Designing a nanobody against an archaeal IS110 transposase

The target is an IS110 family transposase from a Nitrososphaeria archaeon.

Target sequence: MRPLLMKEEMLYKNLQRIQNSSIVGVDVGSGVKILEKIIDDVRKEVIDRAIKMIPGSTNTAKYLGLDTDDINGLTGLAGLLVHNKSASYRKSIKYLGLYKAKDRDAWKIKKYSSKAQRHLTMLTNAILRKNGETSALRYRDLRKILKVVIEARKQMALAGGLGYKPW

Starting nanobody, numbered sequentially along the chain: QVQLQESGGGLVQAGGSLRLSCAASGSNFSSYSMGWYRQAPGKLRELVAAITTSGSTFYADSVKGRFTISRDNAKNTVYLQMNSLKAEDTAVYYCNAKRIRRLDLQQYWGQGTQVTVSS

Predicted structure:
């Protein structure tokens, strides 16, 4: 899972660099569309492997209301589940570096996973877009969706689904 | 805001069937994931079945193959068909509607309907 997630991140960052440097009036759209297609194909492979390798990932997605064709949301969830192994909201906040402003100085020395935070950001943006909503994301926004993910995992554990195991 | 009303509960013999209905009033029923939960005396409320806005379903292991959840968006109603009922299915059954809106989880609950399975 991790090598494939790293490939997806690299391709996406390259796409962003191309888009940020593009000059208005120059048609580079065919090259961008090819790269977007490659990124989508890698994301679909991430999703397919998550279904096979991460027990409960499909059921967690269903609890969150993610459609099977929401490639970005499902990729974000898959990456989050790969990187964040804790079922505890408090431990997950620490691991993701999502401390509240009042605790900011206490956590800035400690390690956190920027990769897990990126995947939570992808998931959160997909949920906003599904509802036709846009927003500049704050850490409080990421904490809201993280709490829903943690609750979804707890509910699946209580239900005893065959496709679910604790991380 | 959504208001939920369950119906169809009652007393049934083991091996029997019941169909629960949950009528939703309010706007945007099709935007909610719907679910059935149950709570027996002295136990935690547990998820029994859920159905997404796209029609994908989830079932607890204890009810797989016996219970079927469905929804009718035109009638703003979700159903739970319960077959091959067992004594351990005795509980209050609650309808639930949930969605994430503006990054907040919105949930609404019905008042519950009693299901009692006699041996």
């Amino acid at each position: 899972m991790r090598p494939l997630l790293m490939k997806e991140e690299m391709l996406y960052k390259n796409l962003q660099r191309i888009q940020n440097s593009s000059i208005v009036g120059v048609d580079v759209g065919s090259g961008v569309k090819i790269l977007e297609k490659i990124i989508d194909d890698v994301r679909k492979e991430v999703i397919d492997r998550a279904i096979k390798m991460i027990p409960g990932s499909t059921n967690t997605a269903k609890y969150l209301g993610l459609d099977t064709d929401d490639i970005n949301g499902l990729t974000g969830l898959a990456g989050l589940l790969v990187h964040n192994k804790s079922a505890s909201y408090r431990k997950s906040i620490k691991y993701l570096g999502l401390y509240k402003a009042k605790d900011r100085d206490a956590w800035k020395i400690k390690k956190y996973s920027s990769k897990a935070q990126r995947h939570l950001t992808m998931l959160t943006n997909a949920i906003l877009r599904k509802n036709g909503e846009t927003s500049a994301l704050r850490y409080r926004d990421l904490r809201k969706i993280l709490k829903v993910v943690i609750e979804a995992r707890k509910q699946m554990a209580l239900a005893g689904g065959l496709g679910y195991k604790p991380w | 805001q959504v208001q939920l009303q369950e119906s169809g509960g009652g007393l049934v013999q083991a091996g029997g069937s019941l169909r629960l209905s949950c009528a939703a009033s309010g706007s945007n029923f099709s935007s909610y994931s719907m679910g059935w939960y149950r709570q027996a005396p002295g136990k935690l409320r547990e998820l029994v079945a859920a159905i997404t806005t796209s029609g994908s379903t989830f079932y607890a292991d204890s009810v797989k193959g016996r219970f079927t959840i469905s929804r009718d968006n035109a009638k703003n109603t979700v159903y739970l068909q319960m077959n091959s009922l067992k004594a351990e299915d005795t509980a209050v059954y609650y309808c639930n509607a949930k969605r994430i809106r503006r990054l907040d989880l919105q949930q609404y609950w019905g008042q519950g309907t009693q299901v009692t399975v006699s041996s």

Every structure and binding outcome here is a computed prediction, not a measurement.

Step 1. K98D replaces a lysine in the binder's CDR3 loop that rests against target Y63. The variant's predicted hold on the target is far weaker than the starting design's, so the mutation is dropped. No reliable pose emerges. Lysine can lay its long hydrocarbon stem along an aromatic ring, which a short, negatively charged aspartate probably cannot do.

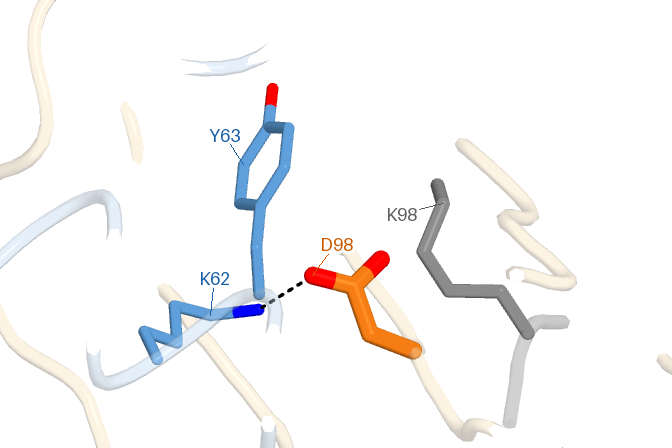
K98D near target K62 and Y63, with the old side chain in gray, the new one in orange and target residues in blue. Only one of the repeated predictions is pictured each time, with dashes for its possible hydrogen bonds; the description keeps to bonds found in a majority of the models.

Step 2. L103K changes a CDR3 leucine nestled among target T124, L128, D141 and I145. The predicted outcome is a large loss, and leucine stays. The model cannot place this variant with confidence. Although D141 offers a possible partner for lysine, the pocket is largely hydrophobic, and burying a charge there is likely costly.

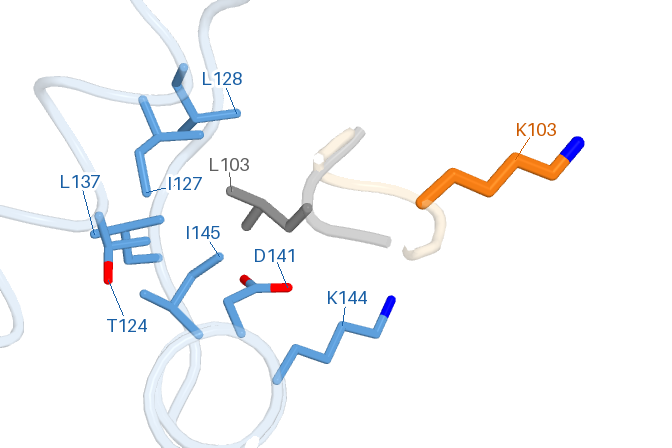
L103K, overlaid on the earlier design's pose, among target T124, L128, D141 and I145.

Step 3. R102F swaps out a CDR3 arginine whose backbone hydrogen-bonds to target E133. The variant looks like a much worse binder in the prediction and is discarded. Its pose is uncertain. Phenylalanine could in principle make the same backbone bond, so the cause may be the loss of positive charge near the glutamate, or a change in loop shape.

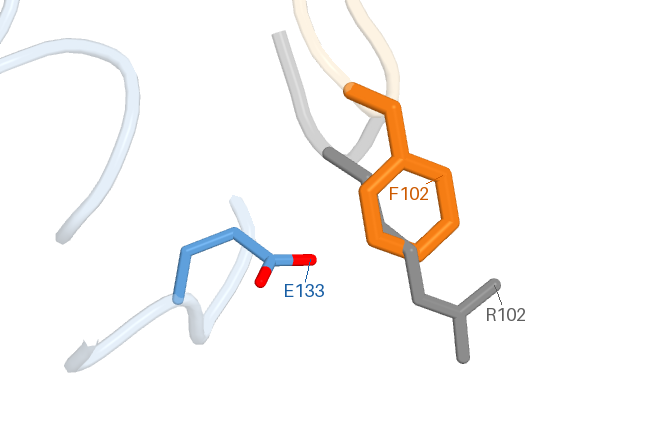
R102F beside target E133.

Step 4. S33G/F58M/I100L touches all three binding loops. In CDR1, S33 has no steady target contact. In CDR2, F58 lies against target N59, M156 and A159. In CDR3, I100 meets target L64 and I127, and its backbone hydrogen-bonds to N131. The modelled grip is far weaker, and none of the mutations is kept. With no dependable pose and several simultaneous changes, the blame cannot be assigned.

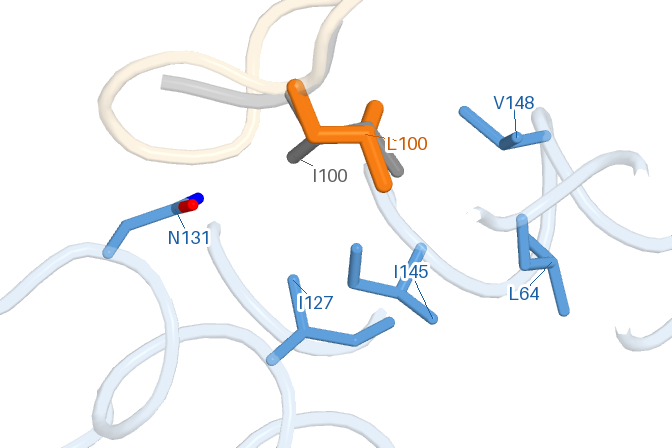
I100L among target L64, I127, N131 and V148.

Step 5. R101I replaces a CDR3 arginine that only grazes target N131 and E133. The predicted result is a gain, making this the best design so far. Isoleucine grazes the same residues, so contacts don't explain the improvement. Its branched side chain may help hold the loop in a useful shape.

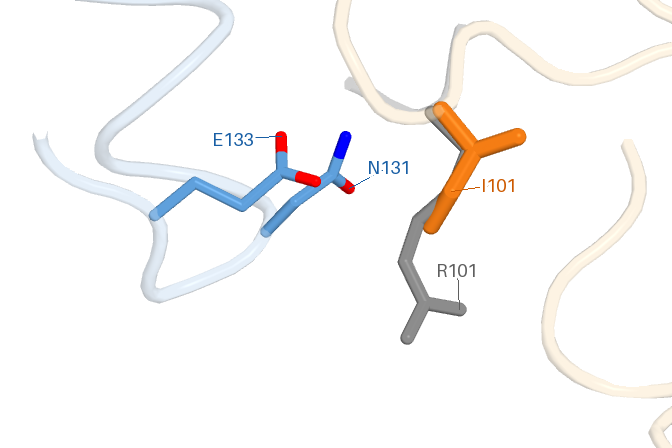
R101I near target N131 and E133.

Step 6. S56I enlarges a CDR2 serine that sits against target K62. The variant is predicted to bind much worse than the best design so far, and serine is retained. No convincing pose is found. A bulky, greasy side chain may be a poor fit for this charged spot.

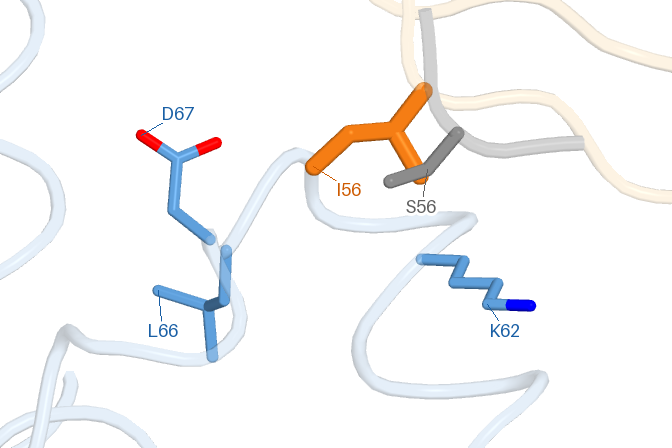
S56I near target K62, L66 and D67.

Step 7. F58L trims the binder's aromatic contact with target N59, M156 and A159. Predicted binding is essentially unchanged, and the mutation is not carried forward. Leucine keeps N59, gives up M156 and A159, and picks up K62. The exchange seems roughly even, suggesting that the ring is not essential.

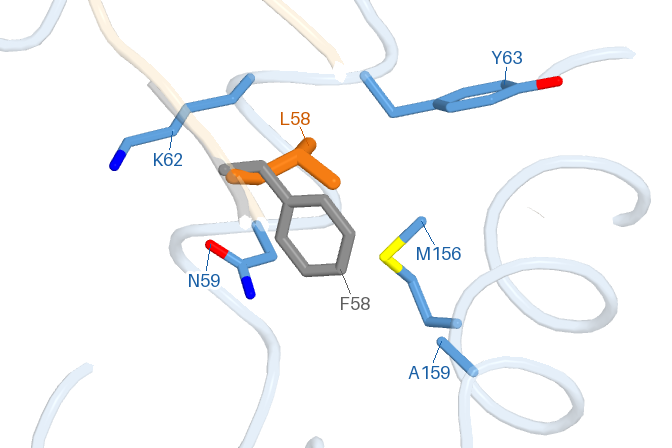
F58L with target N59, K62, M156 and A159.

Step 8. K98M/R102N/L105M alters CDR3, where K98 leans on target Y63, the R102 backbone bonds to target E133, and L105 touches target V148. The computed outcome is a large loss, so the set is dropped. Yet the new residues keep all those contacts. Elsewhere, binder F58 trades target A159 for K62, and binder I100 reaches target V148. These small shifts don't account for the loss. Removing positive charge might matter, but no single mutation can be blamed.

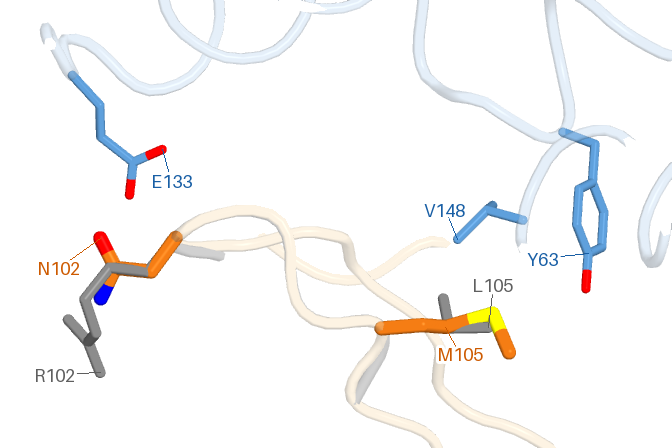
L105M and R102N, with target Y63, E133 and V148.

Step 9. R102Y returns to the binder arginine whose backbone bonds to target E133. This looks like a far poorer binder in the model and is set aside. There is no trustworthy pose. Tyrosine's hydroxyl does not rescue the aromatic swap, and every replacement tried here removes the positive charge, which hints that arginine contributes more than its backbone.

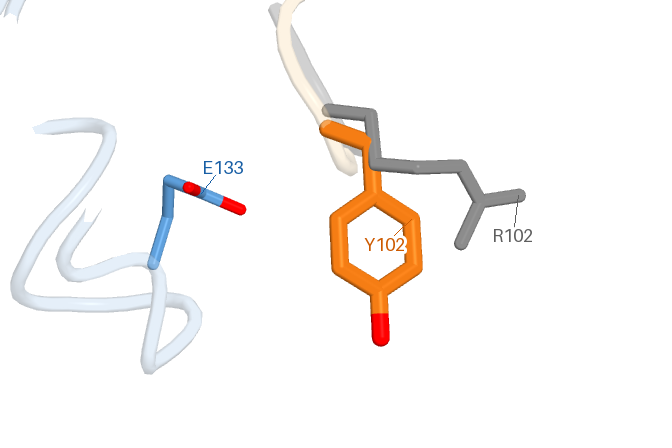
R102Y beside target E133.

Step 10. S54P changes a CDR2 serine that hydrogen-bonds to target D67 in the starting design but only brushes it in the best design so far. The predicted hold is much weaker, and serine remains. Proline brushes D67 too, so the contacts offer little explanation. Its rigid ring and missing backbone NH may distort the turn.

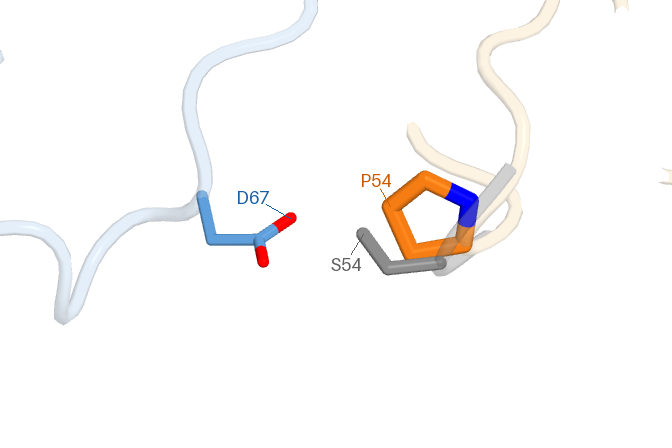
S54P near target D67.

Step 11. I100H replaces the CDR3 isoleucine that presses on target I127 and bonds through its backbone to target N131. The prediction is a heavy loss, and the mutation is discarded. The variant has no well-defined pose. A flat, polar imidazole probably suits this hydrophobic patch less well than isoleucine does.

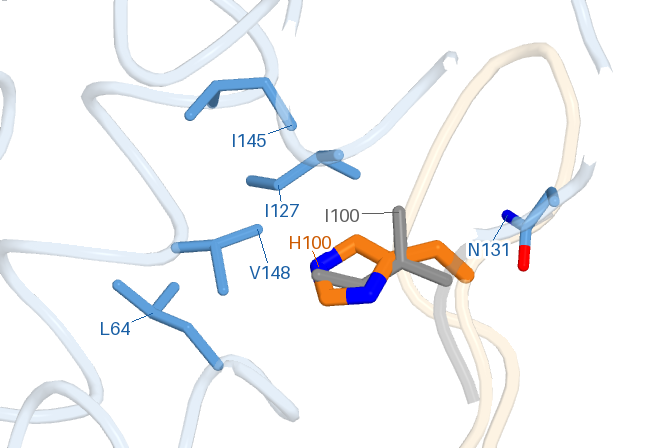
I100H, overlaid on the earlier design's pose, near target L64, I127, N131 and V148.

Step 12. S33I/F58I/D104E combines mutations across the loops. Binder S33 has no steady contact, F58 lies on target N59, M156 and A159, and D104 forms a salt bridge with target K144. The variant is predicted to be a better binder and becomes the best design so far. I33 lightly touches the target from K62 to G65. I58 sits against target N59, K62 and Y63, leaving M156 and A159. The longer E104 keeps the salt bridge and also packs against K144. Any of these could help, and the credit belongs to the set.

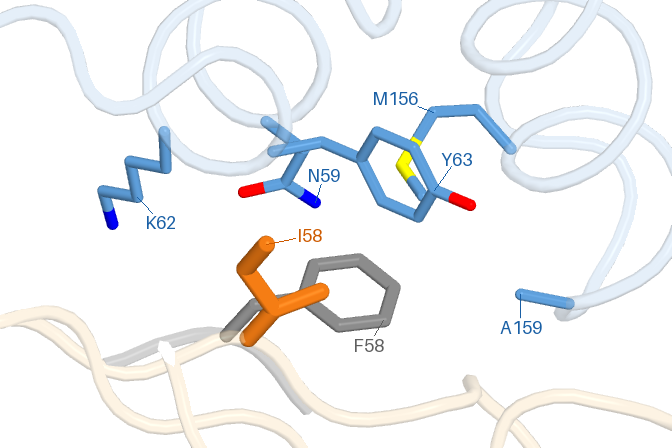
F58I with target N59, K62, Y63, M156 and A159.

Step 13. T53H changes a CDR2 threonine that scarcely reaches target K130. The modelled hold is about the same, so threonine stays. Histidine does contact target G65 and K130, and hydrogen-bonds to D67 and K130. Those bonds may only repay the cost of taking polar groups out of water, a reminder that added contacts need not improve a design.

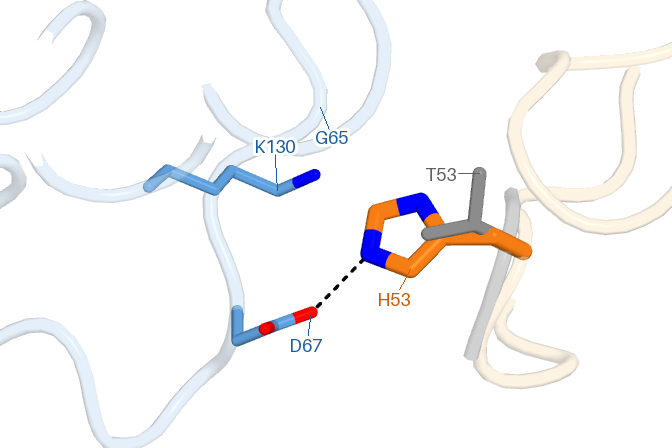
T53H with target G65, D67 and K130.

Step 14. K98H revisits the binder lysine resting on target Y63. The computed outcome is a gain, and this is now the best design so far. Histidine still lies against Y63 and adds a hydrogen bond to its backbone, while binder L103 gains contact with target K144. The imidazole probably helps by offering both a packing surface and a hydrogen-bond donor, which aspartate lacks. Positive charge does not seem to be required here.

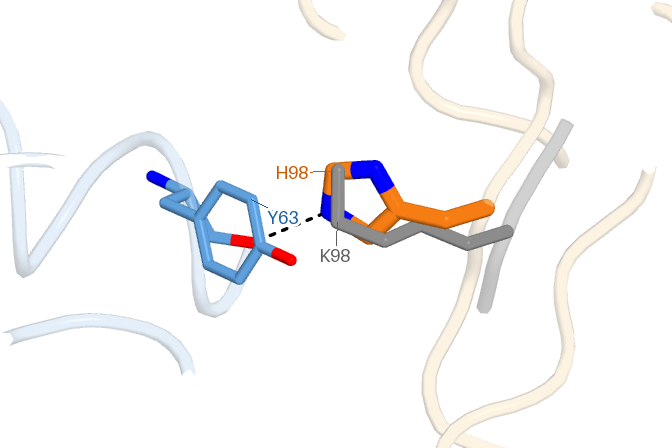
K98H against target Y63.

Step 15. Q106E puts a negative charge on a CDR3 residue with no steady target contact. In the prediction it binds neither better nor worse, and it is not kept. Glutamate also stays clear of the target, which likely explains why the charge matters so little.

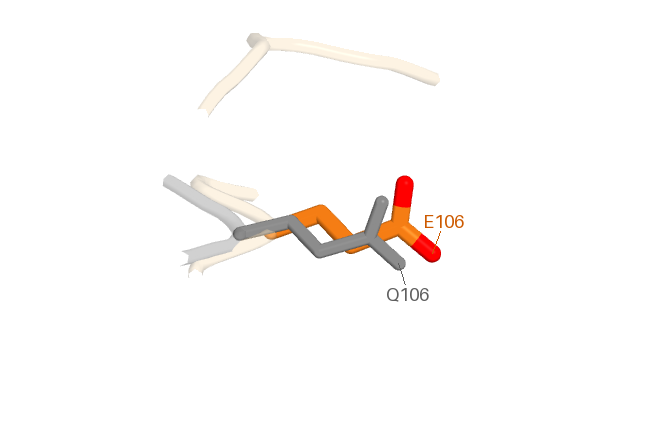
Q106E, with no target residue close enough to be drawn.

Step 16. I58V/I100T/L103I alters a set of hydrophobic binder residues. I58 meets target N59, K62 and Y63. I100 meets target L64, I127 and V148, with its backbone bonded to N131. L103 sits among target T124, L128, D141, K144 and I145. The predicted grip is far weaker, and the set is dropped. No reliable pose emerges. Valine is smaller, threonine is smaller and more polar, and isoleucine branches differently from leucine. Each could loosen the fit, but their effects cannot be separated.

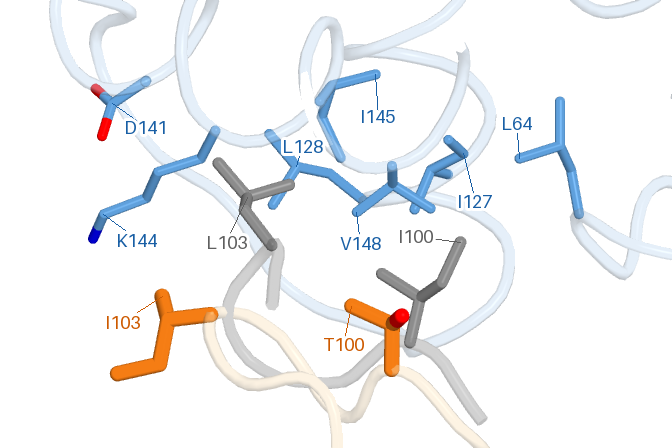
L103I and I100T, overlaid on the earlier design's pose, among target L64, I127, L128, K144, I145 and V148.

Step 17. S31T adds a methyl group to a CDR1 serine that makes no lasting target contact. The predicted outcome is a wash, and serine stays. Threonine makes no lasting contact either, so the extra methyl apparently has nothing to pack against.

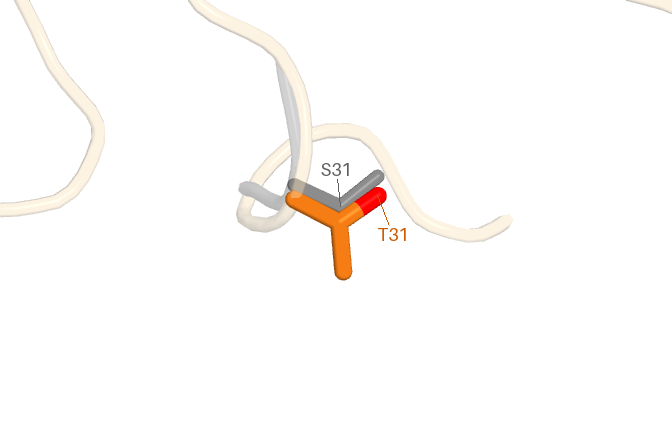
S31T, with no target residue near enough to be drawn.

The best design overall comes from step 14 and carries S33I/F58I/K98H/R101I/D104E. It is predicted to bind far better than the starting nanobody, with a confidently modelled interface.

Final sequence: QVQLQESGGGLVQAGGSLRLSCAASGSNFSSYIMGWYRQAPGKLRELVAAITTSGSTIYADSVKGRFTISRDNAKNTVYLQMNSLKAEDTAVYYCNAHRIIRLELQQYWGQGTQVTVSS

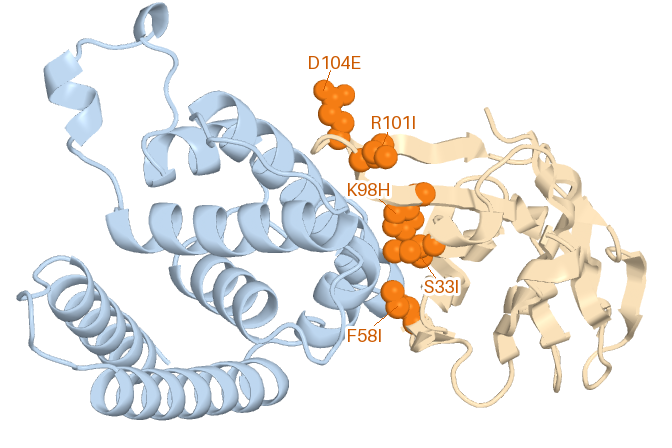
The whole final complex, with the target in pale blue, the binder in pale orange and the side chains that differ from the start as orange spheres.

What does this target want from a binder? The predictions favor a CDR3 that sets aliphatic side chains into a hydrophobic surface: binder I100 against target L64, I127 and V148, and binder L103 among target T124, L128 and I145. Around them, the backbones of binder I100 and R102 bond to target N131 and E133, and an acidic residue at binder 104 pairs with target K144. Arginine is the best residue tried at binder 102, and isoleucine beats arginine at 101 for reasons the contacts leave open.

The other main patch surrounds target K62 and Y63. Here the predictions favor histidine at binder 98, to pack and hydrogen-bond, and a hydrophobic residue at 58 that need not be aromatic. The isoleucines at binder 33 and 58 and the glutamate at 104 are supported only as a group. Binder T52 and S56 rest on target K62 and the T57 backbone bonds to it, while framework residues A60 and D61 meet target A159 and G160.

The predictions argue against lysine at binder 103, histidine at 100, aspartate at 98, aromatic rings at 102, a bulky hydrophobe at 56 and proline at 54. The swaps tried at binder 31, 53 and 106 make little predicted difference, even when they add hydrogen bonds.